# Fitting a minibinder to the strand and helix surface of NifB

A surface that combines exposed backbone, charged side chains and aromatic rings poses a mixed chemical problem. A binder has to cover the nonpolar parts while supplying partners for the polar groups it shields from water. The target here was such a site on NifB, a FeMo cofactor biosynthesis protein from Methanosarcinales. All structures and binding effects below came from computation rather than experiment.

Target sequence: MKKSLKMAIASSDGKVINQHFGKARKFIIIESDGEGIKVLEVRENDPSCGTLEYGGHADDALEKSVSIISDCDAVLCSRIGGGAAEGLQSIGIEPVEAPGFIEENVLAYAKYMLTNSQVLRE

Starting binder, 68 residues: MESFYELMDRYREEGMRLYDLAELVARQYPGLSEEEVIELVERSGGFSESSKRRILIQIRFKLRLYLN

In silico complex, binder last:
Amino acid sequence: MKKSLKMAIASSDGKVINQHFGKARKFIIIESDGEGIKVLEVRENDPSCGTLEYGGHADDALEKSVSIISDCDAVLCSRIGGGAAEGLQSIGIEPVEAPGFIEENVLAYAKYMLTNSQVLRE
Amino acid sequence: MESFYELMDRYREEGMRLYDLAELVARQYPGLSEEEVIELVERSGGFSESSKRRILIQIRFKLRLYLN
Repeated sequence: MKKSLKMAIASSDGKVINQHFGKARKFIIIESDGEGIKVLEVRENDPSCGTLEYGGHADDALEKSVSIISDCDAVLCSRIGGGAAEGLQSIGIEPVEAPGFIEENVLAYAKYMLTNSQVLRE
Repeated sequence: MESFYELMDRYREEGMRLYDLAELVARQYPGLSEEEVIELVERSGGFSESSKRRILIQIRFKLRLYLN
């Protein structure tokens, strides 16, 4: 029975969720039970080209970002493209567009998912 | 007054962001239950199952934010 969610947060400043999934240079890994948050670590998303470009290798960027967060239940970004969202869902990572303060969004999302997903087991 | 199906049509046809769809639904229909959202999404044609799941979660998440 899951009591908490692990979430990858696309943030440049550690305060707001402000990065597009495909542009995020880092993910803040947060665990929450809907009542509190625990920052676990920061994971670097290393675009080897040193740029935040969309027109080159979208599939490669998706694969790299997915690999970095493959253990997370969800990823919270300001924007996520449809193709990336489908890829994330296919491996069990819920793609969530949640621009705004990290703490508010993380608590609300975890509370919603833990209440609905686990309660609705029947 | 814009119906739920008109919003879904705009989302599908006009390139509306999912965040914006969820915001509009939450503002116009703040009392929707999960069963009601499921039924309304199911009756909306032209969406894959993964899209329906994402839409459902995003709307319900936004509704929770507004209900506090």

The binder initially made most of its contacts through its fourth helix. Its R53 and R54 formed salt bridges with target E94 and E97, respectively, while its I57 and F61 lay between that acidic strand and a target helix. Each design was made from, and compared with, the best one so far, called the baseline.

## R60->V

With the edit R60->V, predicted affinity rose sharply. Both side chains, in the binder's fourth helix, rested against target Y112. With valine, however, binder E34 gained hydrogen bonds to Y112 and the target's Q118 backbone, plus contact with target S117. The compact side chain may have made room for E34 to approach. This design became the baseline.

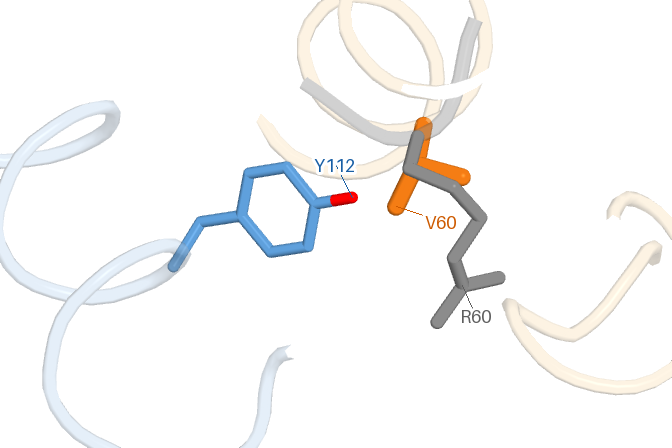
R60->V is shown beside target Y112, with the old side chain gray, the new one orange and the target blue. These views use one predicted model apiece and draw its polar contacts as dashes; the description keeps to bonds found in a majority of the models.

## Y19->E and Q58->F

The design combining Y19->E and Q58->F was predicted to bind far worse. In the baseline, binder Y19 touched target P99 and hydrogen-bonded through its backbone to target E97, while binder Q58 bonded to the E97 backbone. The variant could not be placed reliably. Charge repulsion and loss of the glutamine amide were both plausible causes, and neither edit was kept.

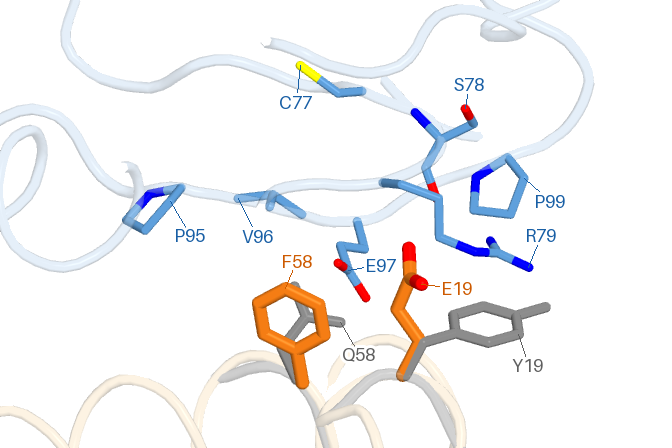
Y19->E and Q58->F are overlaid on the baseline pose near target R79, V96, E97 and P99.

## Y19->D and Q58->F

Pairing Y19->D with Q58->F made the modelled interaction much weaker, leaving no dependable pose. Aspartate still brought negative charge toward target E97, and phenylalanine still could not replace the amide's hydrogen bond. The two effects could not be separated, and the baseline stood.

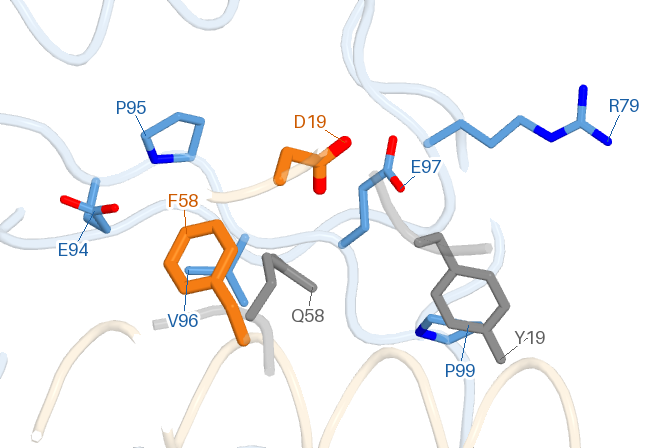
Y19->D and Q58->F appear with target R79, V96, E97 and P99.

## R17->V and Y19->S

Together, R17->V and Y19->S were predicted to improve binding. In a binder loop, valine preserved contact with target R79 while removing a positive charge beside it. In the second helix, serine retained the backbone bond to target E97 and the contact with target P99, and added packing and another hydrogen bond to E97. Either reduced repulsion or the new bond could have helped. Both edits were carried forward.

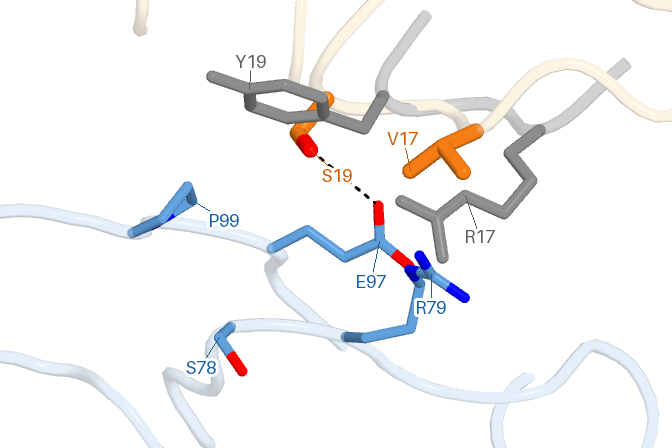
R17->V and Y19->S are shown with target S78, R79, E97 and P99.

## V17->R and Q58->Y

Predicted affinity fell steeply with V17->R and Q58->Y, and the binding geometry became uncertain. Arginine presumably restored the repulsion with target R79, while tyrosine put a bulky ring where glutamine had fitted against target V96 and E97. Earlier designs had held a pose with R17, which cast more suspicion on tyrosine without isolating it. Both edits were dropped.

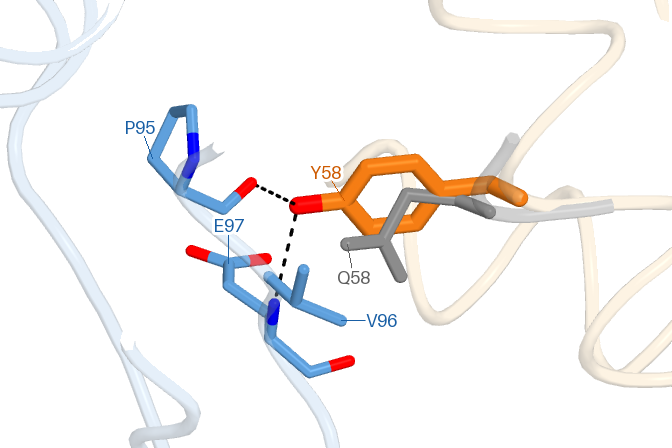
Q58->Y is drawn beside target P95, V96 and E97.

## R53->L

R53->L was predicted to impair binding severely. Binder R53, in the fourth helix, had paired with target E94 and leaned against target V119. Leucine offered hydrocarbon for packing but no charge, so the missing salt bridge was a likely cause, although no trustworthy pose emerged to show it. The baseline kept arginine.

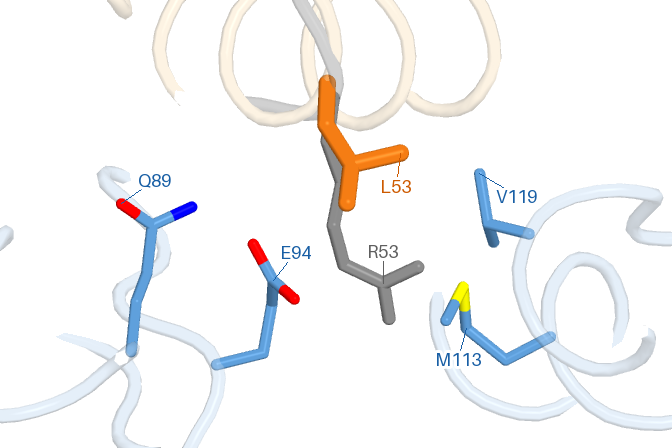
R53->L is superimposed on the baseline pose among target Q89, E94, M113 and V119.

## E35->V and R54->E

The modelled interaction became far weaker with E35->V and R54->E. Binder E35, in the third helix, had hydrogen-bonded to target Q118. Binder R54 had bridged to target E97 and touched target A85, Q89 and P95. Valine could not supply that hydrogen bond, and the charge reversal probably set one acid against another. The design had no reliable placement and was set aside.

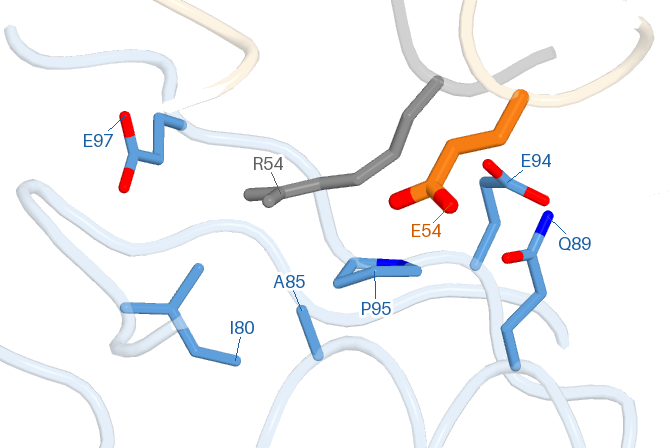
R54->E appears among target I80, A85, Q89, E94, P95 and E97.

## I57->F

The I57->F design was predicted to bind much worse. Midway along the fourth helix, isoleucine had nestled among target E94, Y112, M113 and V119. Phenylalanine kept Y112 but otherwise met target V96, Y109 and L120. Binder S50 also lost its backbone bond to target Q89, and binder Q58 and F61 lost contact with target V96 and N105, respectively. The rigid ring apparently shifted the helix, and isoleucine was retained.

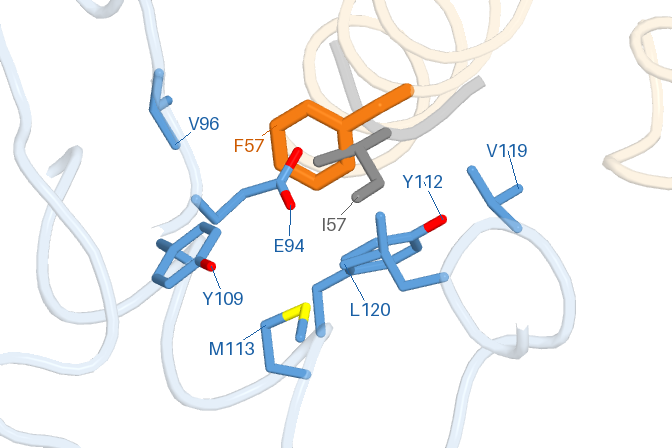
I57->F is shown with target E94, V96, Y109, Y112, M113, V119 and L120.

## L56->I

With L56->I, the modelled interaction got stronger. This fourth-helix position touched target V119 both before and after, so the contacts did not explain the gain. Branching closer to the backbone may simply have suited the local shape. The edit joined the baseline.

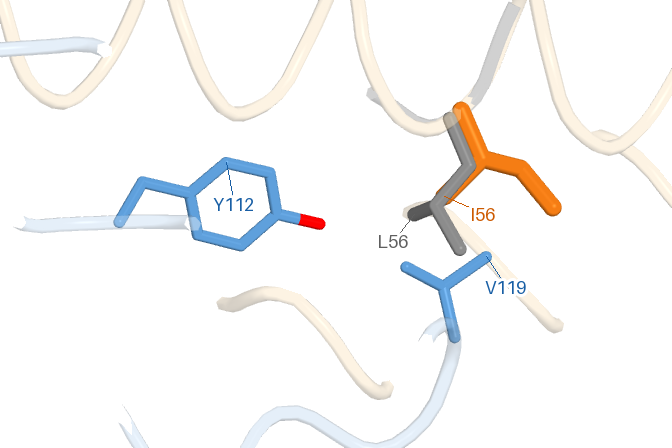
L56->I is drawn near target Y112 and V119.

## V60->L

V60->L caused a large fall in predicted affinity. Leucine still met target Y112, and binder R64 gained a hydrogen bond to target T115. However, binder E34 lost its bond and packing with Y112, and binder I38 parted from target Q118. Like arginine before it, leucine reached farther than valine and may have kept the third helix from settling against the target. Valine stayed.

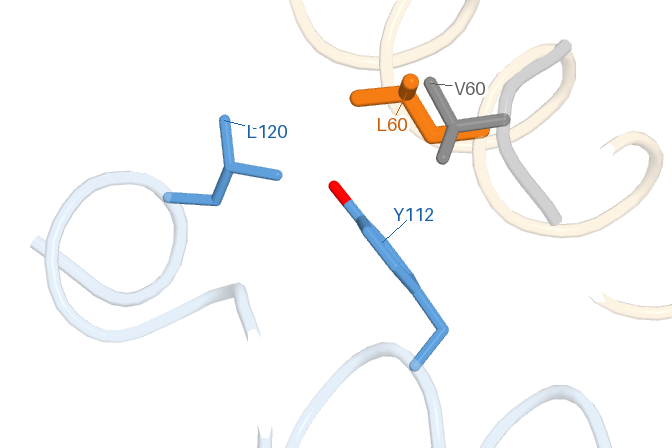
V60->L appears beside target Y112 and L120.

## I57->R

The edit I57->R was predicted to impair binding. Arginine formed a salt bridge with target E94 and kept contact with target Y112 and M113, but exchanged target V119 for L120. Binder F61 gained contact with Y112, whereas binder E34 lost its packing on target Y112 and S117 and its bond to the Q118 backbone. The new charge pair seemingly did not repay the disturbance from a larger side chain, so the baseline was unchanged.

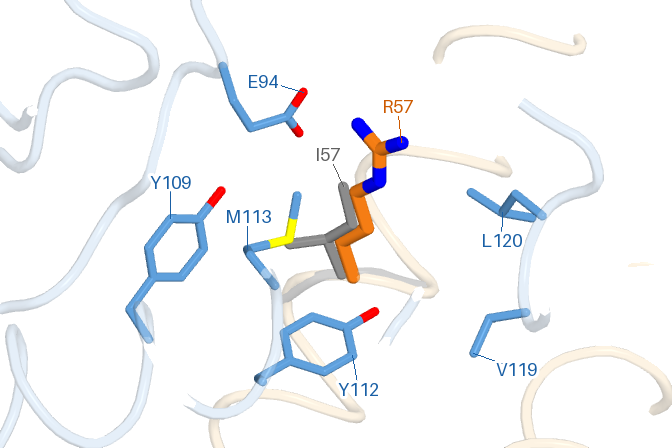
I57->R is shown among target E94, Y109, Y112, M113, V119 and L120.

## E34->K

With E34->K, the design was predicted to bind far worse. From the third helix, binder E34 had hydrogen-bonded to target Y112 and to the backbone of target Q118 and V119. A carboxylate accepts bonds from hydroxyl and backbone NH groups, whereas lysine is a donor. That mismatch probably explained why no convincing pose was found. Glutamate was kept.

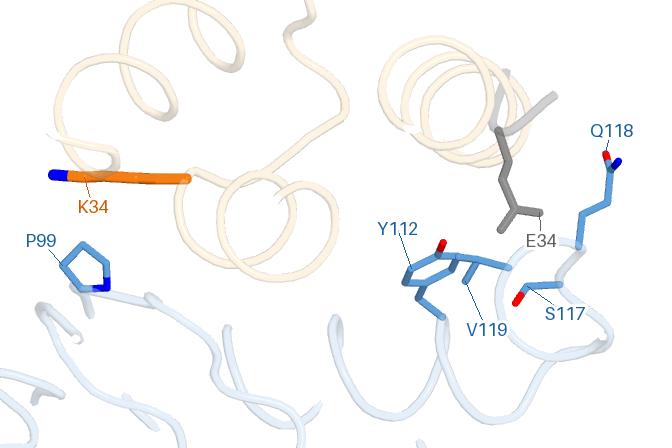
E34->K is laid onto the baseline pose near target Y112, S117, Q118 and V119.

## Q58->W

Q58->W greatly weakened the modelled interaction, and the binder's placement became unclear. Glutamine had lain against target V96 and E97 while bonding to the E97 backbone, a fit that a broad indole was unlikely to reproduce. Made alone, this edit suggested that the rings at binder position 58 had also contributed to the earlier paired losses. It was not adopted.

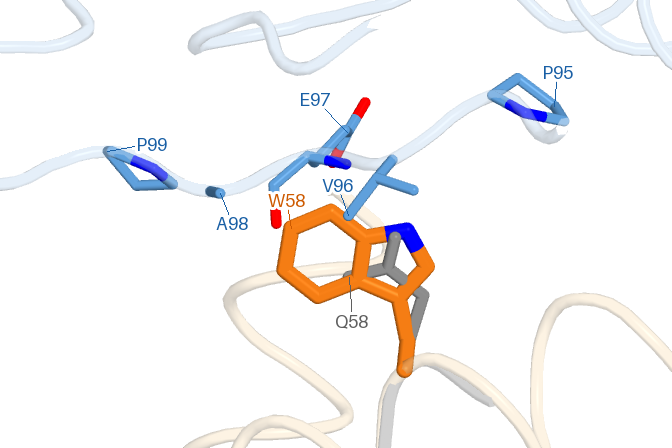
Q58->W is overlaid on the baseline pose along target P95, V96, E97, A98 and P99.

## S19->Y and Q58->Y

Combining S19->Y with Q58->Y lowered predicted affinity drastically. Both original binder side chains had hydrogen-bonded to target E97, and tyrosine's more distant hydroxyl may have been unable to substitute for either. With no credible pose, the cause remained open, though Y19 had been tolerated in earlier designs. The baseline retained serine and glutamine.

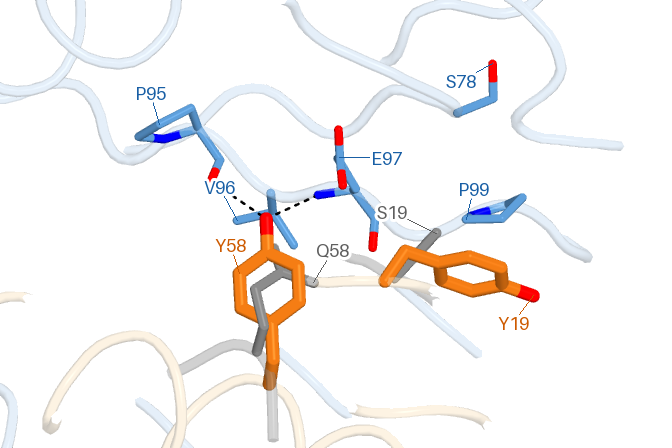
S19->Y and Q58->Y appear with target S78, P95, V96, E97 and P99.

## Q58->N and R64->M

The modelled interaction got weaker with Q58->N and R64->M. Asparagine preserved the bond to the target's E97 backbone but gave up packing on V96 and E97, and binder R54 lost its bond to the backbone of target P95. Near the end of the fourth helix, methionine still touched target Y112 and also reached target K111. The shorter amide may have fitted less snugly, but methionine's share was unknown. Neither edit was carried forward.

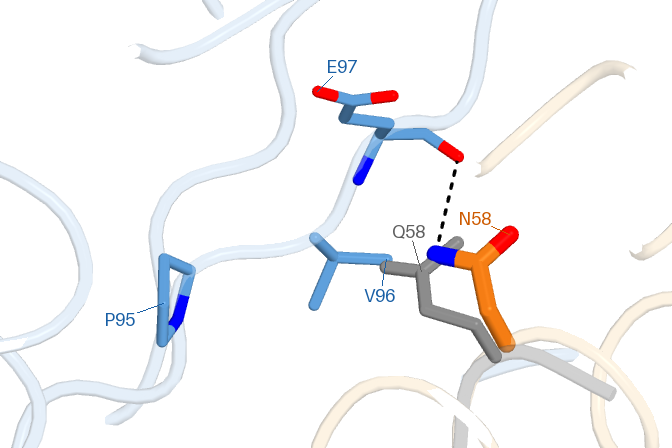
Q58->N is drawn against target P95, V96 and E97.

## R54->I

R54->I was predicted to impair binding greatly. Binder R54 had combined a salt bridge to target E97, hydrogen bonds to the backbone of target I80 and P95, and packing on target A85 and P95. Isoleucine lacked both the reach and the polar groups for this role, which likely accounted for the absence of a well-defined pose. Arginine remained.

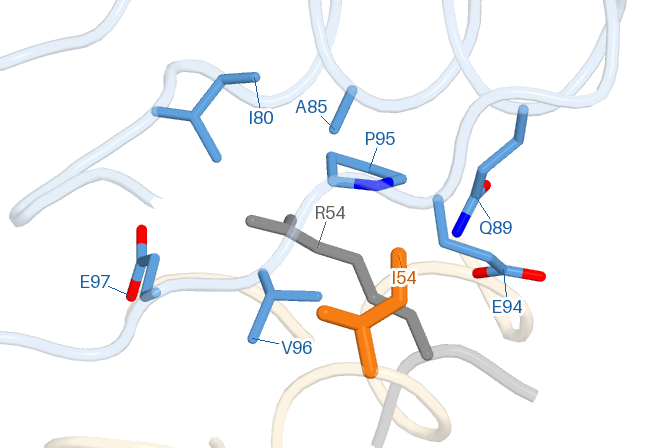
R54->I is shown among target I80, A85, P95 and E97.

## What this target wants from a binder

The best design carried R17->V, Y19->S, L56->I and R60->V. It was predicted to bind far better than the start, and its interface was modelled with confidence.

Its sequence: MESFYELMDRYREEGMVLSDLAELVARQYPGLSEEEVIELVERSGGFSESSKRRIIIQIVFKLRLYLN

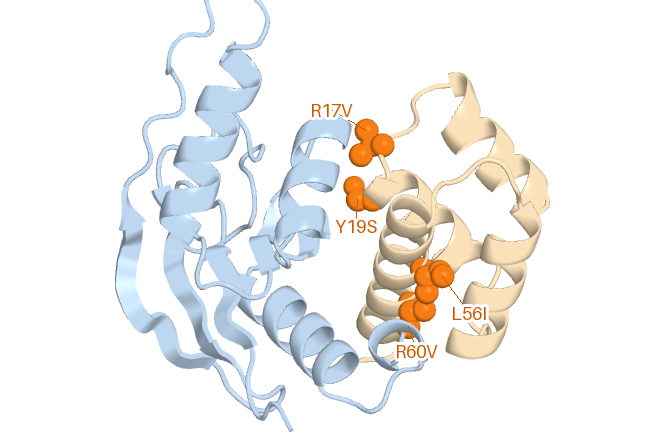
The whole final complex shows the target in pale blue and the binder in pale orange, with side chains that differ from the start as orange spheres.

Along the target's acidic strand, the predictions favored arginines at binder positions 53 and 54, paired with target E94 and E97, and glutamine at 58, which both packed and bonded to the backbone. They also favored neutral V17 together with small, polar S19. Across the site, they favored a hydrogen-bond acceptor, binder E34, facing target Y112 and the Q118 and V119 backbone.

For packing, the predictions preferred side chains branched close to the backbone: binder I56, I57 and V60, around target Y112, M113 and V119. Binder F61 and L65 extended this nonpolar face but were never varied.

The changes to avoid, on this computed evidence, were removing or reversing the charges at binder positions 34, 53 and 54, placing aromatic rings at 58, and enlarging 57 or 60. A new contact was often outweighed by losses nearby, so the predictions favored side chains that fitted their own space and left their neighbors' hydrogen bonds intact.